Redesigning a minibinder for Psb28

The target is the photosystem II reaction center Psb28 protein.

Target sequence: MADGSKAVIQFLRGVDEPVVPDIRVTRSRDGRTGQAIFVFEQPEALAPEVMEAITGMFMLDEEGMLVTREVNGKFVNGKASALEATYTWKSEQDFERFMRFAQRYADSSGLGYSQDSGEAPASDSSNG

Starting binder, 64 residues: MYYESEYLEIEVQYLKKGRVAINVYAKKSGAIYMFMIPEGKIVEVEGFAIIVIDNKIYVEKLPQ

All structures and outcomes here are computed predictions, and none has been checked in the lab.

The first mutant carries E11K, in the binder's second strand, and ranks about the same as the starting design. Neither glutamate nor lysine keeps up a contact with the target, which probably explains why reversing the charge matters so little. The starting design remains the current lead, the sequence on which each mutant is built until one outranks it.

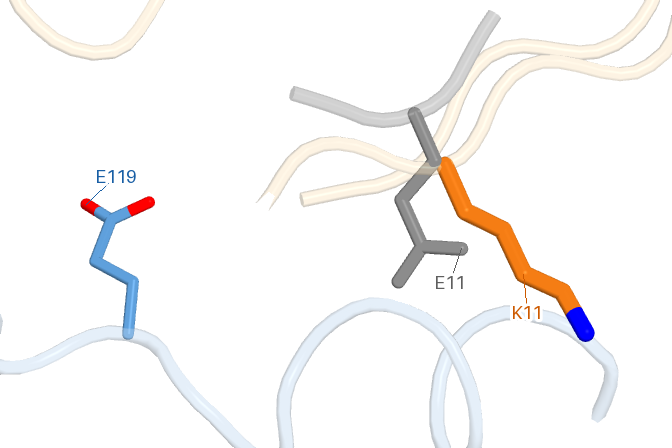
Binder substitution E11K and target E119, with the old side chain in gray, the new one in orange and the target in blue. Throughout, dashed lines are the polar contacts of just the one model drawn; the text goes by what most predictions agree on, which may be fewer bonds.

With K17N, in the loop after that strand, the modelled interface deteriorates. The binder's lysine hydrogen-bonds to the backbone of target S109 and lies against target G110 and L111. Asparagine may be too short to do both, though the mutant cannot be placed on the target reliably enough to tell.

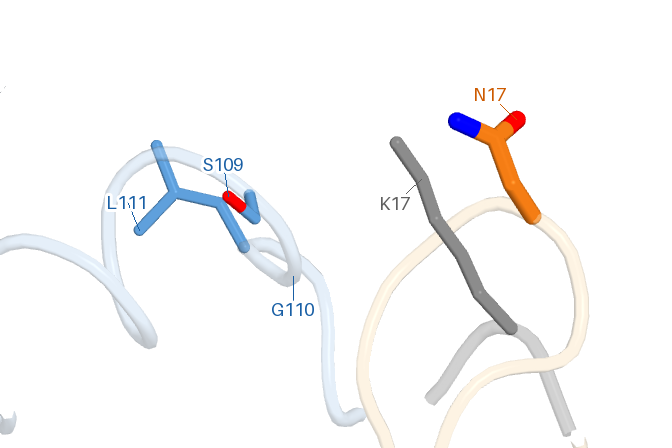
Binder substitution K17N with target S109, G110 and L111.

K17D, at the same position, ranks far worse than the current lead, and its binding geometry is also uncertain. Target S109 sits at the end of a helix, where exposed backbone carbonyls tend to welcome a positive charge. That would fit both results: a neutral side chain forfeits the attraction, and a negative one adds repulsion.

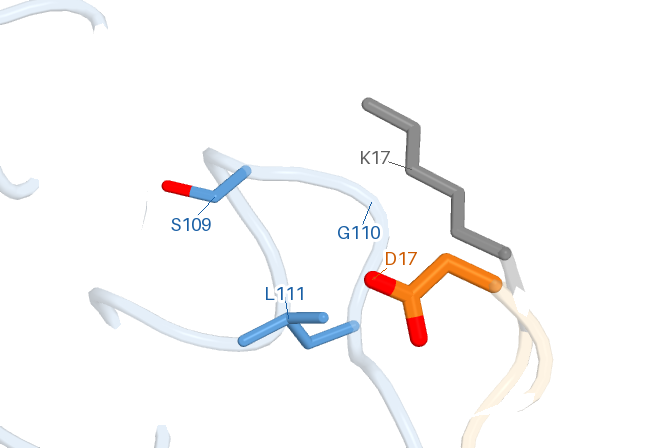
Binder substitution K17D with target S109, G110 and L111.

Next door, at the end of the second strand, K16Y ranks worse. The original lysine rests against target L111 and G112 and shares a backbone hydrogen bond with G112. A bulky ring may fit this stretch less easily than a flexible chain, but there is no dependable model of where the tyrosine goes.

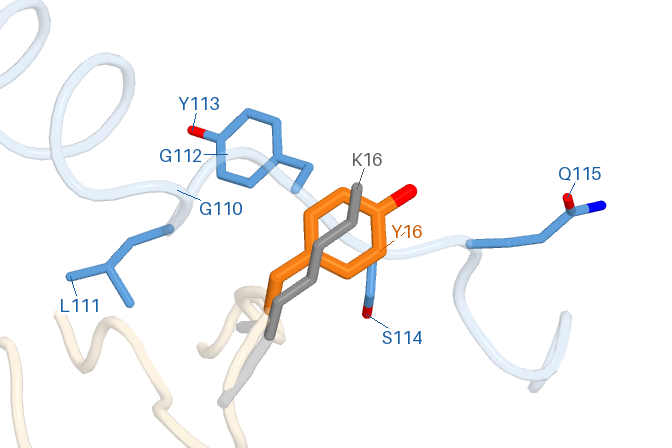
Binder substitution K16Y beside the target segment from G110 to Q115.

The modelled interface deteriorates with E11N/G30M. Binder position 11 stays out of steady contact. In the fourth strand, G30 only grazes target S28 and R29, whereas methionine settles against R29. That added contact does not explain the decline. The binder may need glycine's backbone freedom here, but the two substitutions are not tested separately.

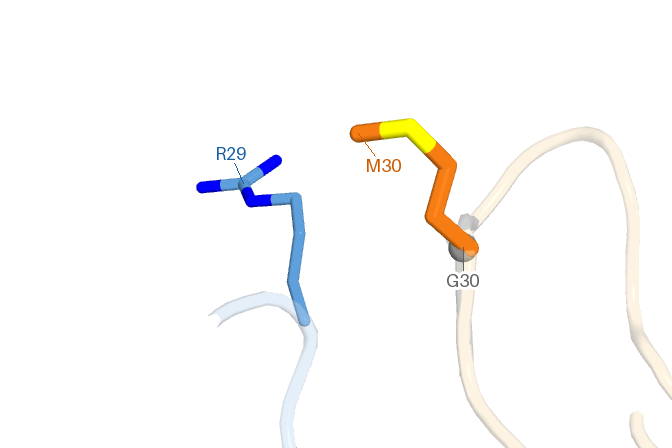
The binder's G30M substitution with target R29.

E11L/L15Y, a pair in the second strand, ranks worse. Position 11 again makes no lasting contact, and tyrosine at 15 touches the same target residues as leucine did, L111 and Y113. The contacts therefore offer no clear cause, although the larger, more polar ring could be a poorer match for this hydrophobic patch.

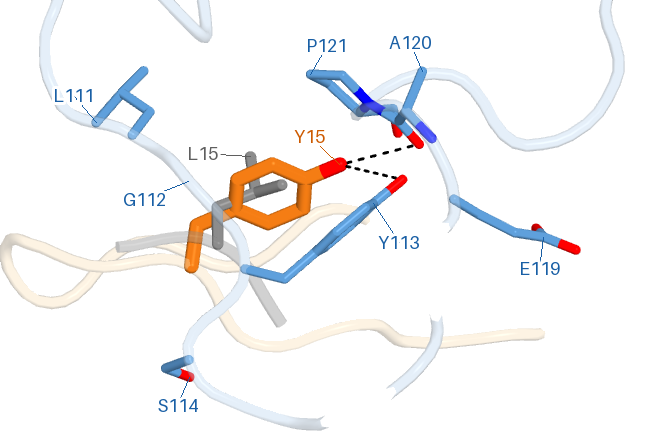
The binder's L15Y substitution with target residues including L111, G112 and Y113.

R19Q, in the third strand, makes the modelled interface deteriorate sharply. The binder's arginine does several jobs: it hydrogen-bonds to the backbone of target V20 and P21, forms a salt bridge with target D22 and leans on target L111. Glutamine is shorter and uncharged, so it probably cannot sustain this network. The mutant's placement on the target is unresolved.

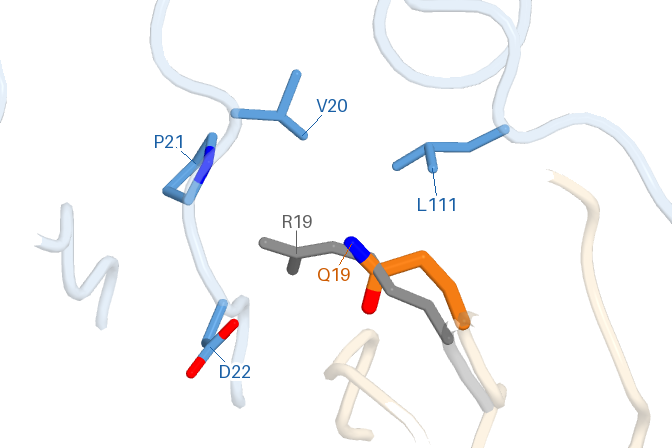
Binder substitution R19Q with target V20, P21, D22 and L111.

The mutant L15R/M34E ranks far worse. In the current lead, L15 covers target L111 and Y113, while M34, in the fourth strand, pairs with the backbone of target V25 and nestles against V25 and M99. The new contacts cannot be assigned with confidence. Putting charges into two hydrophobic sites is likely to be costly, though either substitution could account for most of the loss.

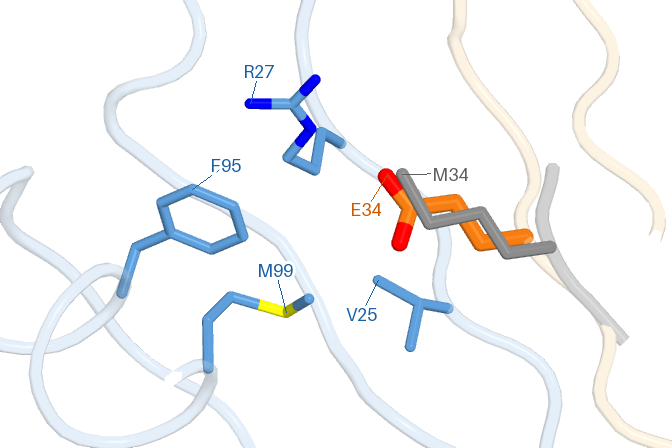
The binder's M34E substitution with target V25, R27, F95 and M99.

R19A/I32M also ranks far worse, with no trustworthy arrangement of the complex. Alanine cannot supply the arginine's hydrogen bonds or its salt bridge to target D22. Given R19Q, that could be enough, but a cost from replacing I32, whose backbone pairs with target R27, cannot be excluded.

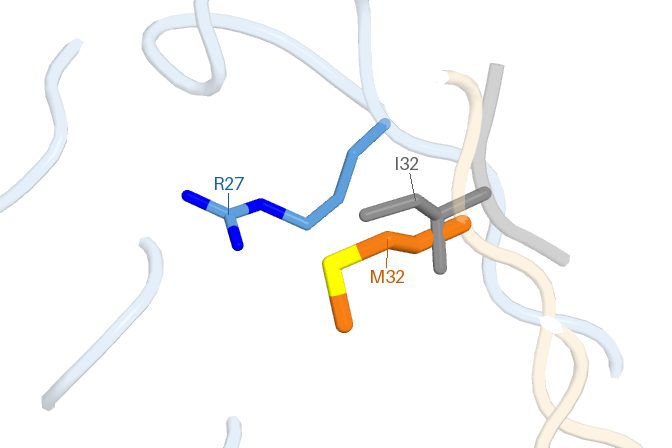
The binder's I32M substitution with target R27.

With A31L, in the fourth strand, the modelled interface improves. Alanine only brushes target R27, while leucine reaches far enough to rest against target S28. The larger side chain plausibly covers surface left unused at the end of the target's strand. The A31L mutant becomes the current lead.

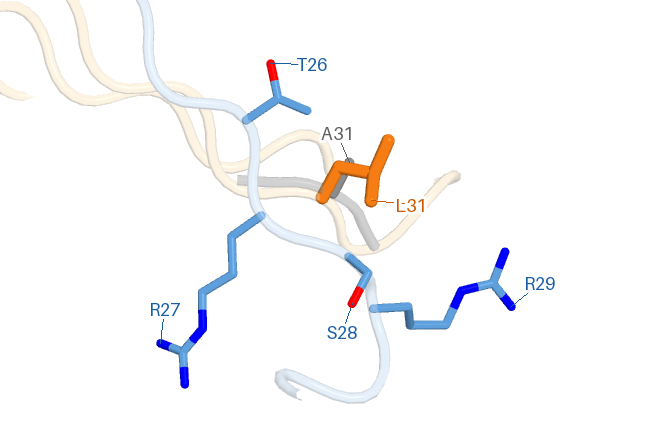
Binder substitution A31L with target T26, R27, S28 and R29.

On this new background, I32L ranks far worse. The binder's isoleucine both hydrogen-bonds to target R27 through its backbone and presses against that residue, whereas leucine keeps only the hydrogen bond. The two side chains are isomers, so shape is the likely issue. Isoleucine branches right next to the backbone, a feature that favors strands.

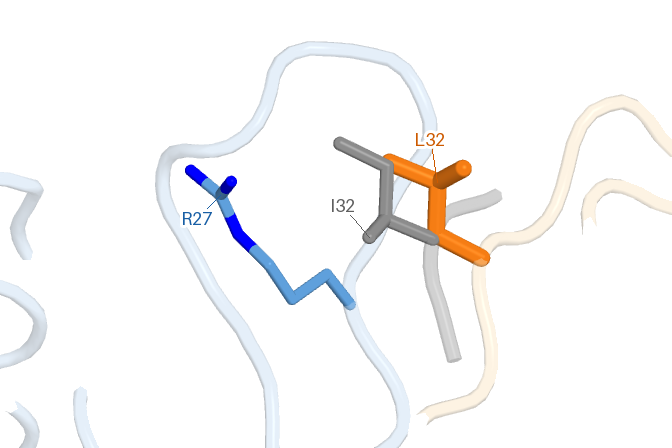
Binder substitution I32L with target R27.

I32D ranks worse than the current lead. Aspartate likewise retains the backbone bond to target R27 and loses the packing, and it gains no salt bridge with that arginine. A preference for isoleucine's shape fits again, though the contacts do not explain why aspartate costs less than leucine.

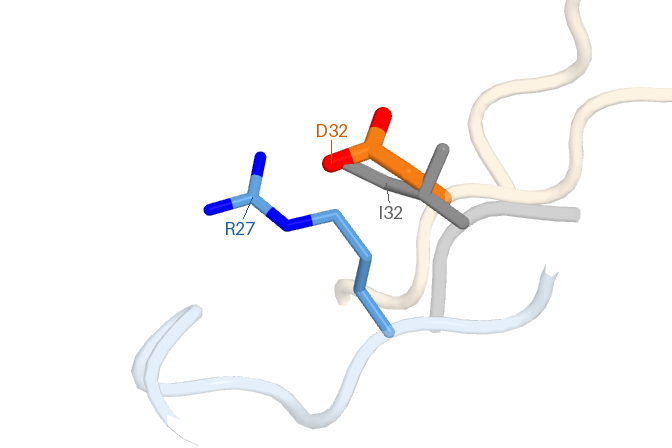
Binder substitution I32D with target R27.

L31M revisits position 31, and the modelled interface improves. Leucine contacts target S28, while methionine lies against both R27 and S28, perhaps because its unbranched chain can follow the surface more closely. Binder I32 gives up its own packing against R27, so that particular contact appears dispensable here. The current lead now carries M31.

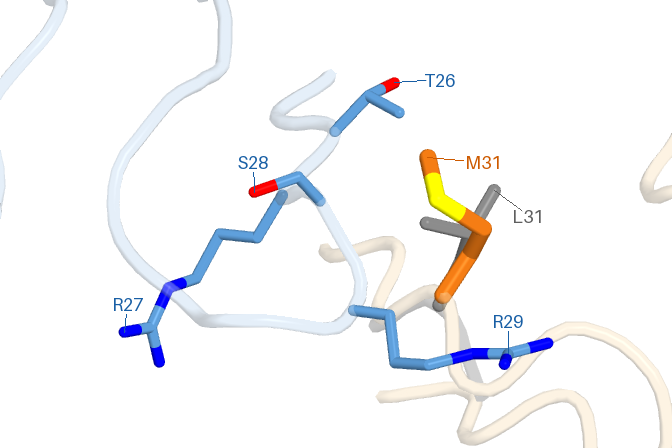
Binder substitution L31M with target T26, R27, S28 and R29.

Farther along the fourth strand, M34Y ranks worse. In the current lead, the methionine touches target V25, R27, F95 and M99. Tyrosine preserves the backbone bond and packing with V25 but loses the rest. Its rigid ring seems unable to reach toward the target's helix as methionine does.

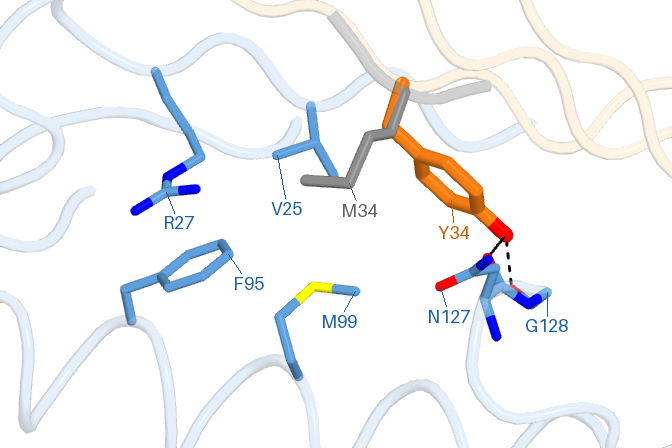
Binder substitution M34Y with target residues including V25, R27, F95 and M99.

With Y14F/M36W, the modelled interface deteriorates. Both binder positions keep their backbone hydrogen bonds, 14 to target S114 and 36 to target I23. Methionine at 36 sits against target I23 and L111, while tryptophan keeps I23 and trades L111 for V25 and M99. That trade may be unfavorable, but removing the hydroxyl at 14 could also contribute.

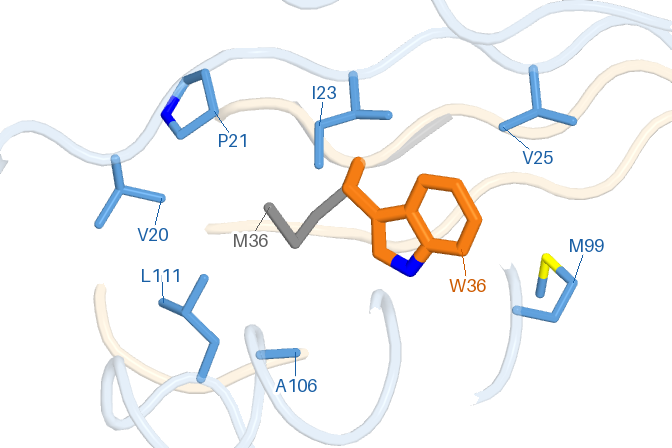
The binder's M36W substitution with target residues including I23, V25, M99 and L111.

S29F, in the loop before the fourth strand, ranks far worse. Serine makes only glancing contact with target R29, and the mutant gains a backbone hydrogen bond to it, so the contacts do not account for the drop. One possibility is that a large hydrophobic ring disturbs a turn suited to a small polar residue.

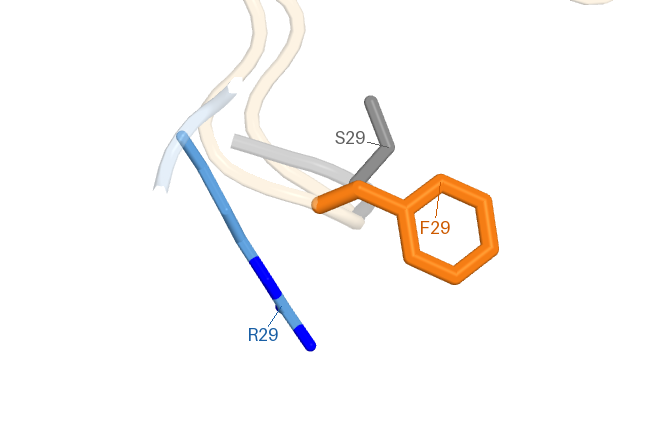
Binder substitution S29F with target R29.

F35L/I37H, a pair in the fourth strand, ranks better. The partners stay the same: position 35 lies against target R24, and position 37 against target D22. Histidine may be a more suitable polar neighbor for the aspartate, and leucine may fit more easily along the arginine, but neither substitution can be credited alone. Both join the current lead.

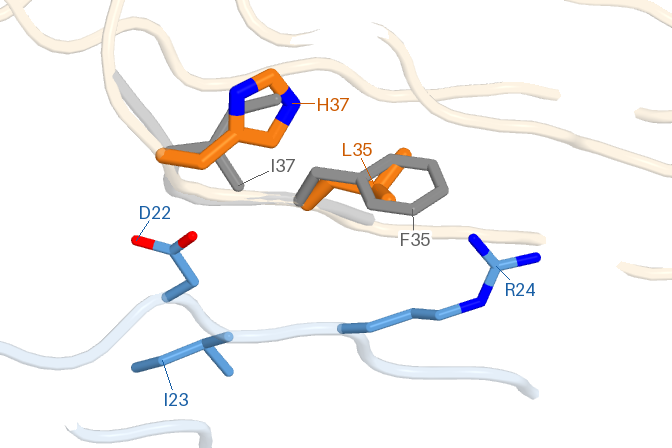
Binder substitutions F35L/I37H with target D22, I23 and R24.

The best design overall is thus A31M/F35L/I37H relative to the starting sequence. It ranks far better than the start, and its interface is predicted with confidence.

Final binder: MYYESEYLEIEVQYLKKGRVAINVYAKKSGMIYMLMHPEGKIVEVEGFAIIVIDNKIYVEKLPQ

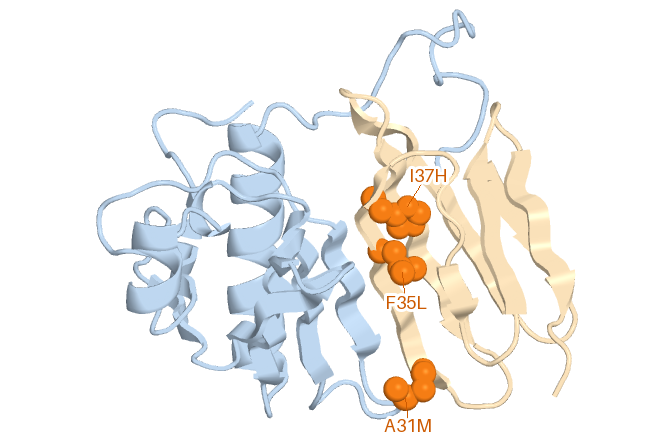
The final complex, with the target in pale blue, the binder in pale orange and the side chains changed by A31M/F35L/I37H as orange spheres.

Against Psb28, the predictions favor a binder that pairs its backbone with two stretches of the target. Binder positions 32, 34 and 36 bond to target R27, V25 and I23, while positions 14 and 16 bond to target S114 and G112. Long, positively charged side chains appear to secure this arrangement: arginine at 19 for target D22 and the nearby backbone, and lysine at 17 for the helix end at target S109. Lysine is also preferred to tyrosine at 16.

For packing, the predictions favor methionine at 31 over target R27 and S28, isoleucine at 32, and methionine at 34 reaching target V25, F95 and M99. Leucine at 15, methionine at 36 and the combination of leucine at 35 with histidine at 37 are supported too, though only by double mutants. They argue against shortening and neutralizing the side chains at 17 or 19, making 17 acidic, charging the hydrophobic pair at 15 and 34, or assuming that leucine can stand in for isoleucine at 32. Large aromatic rings also call for caution, since every mutant that introduces one at 15, 16, 29, 34 or 36 ranks worse.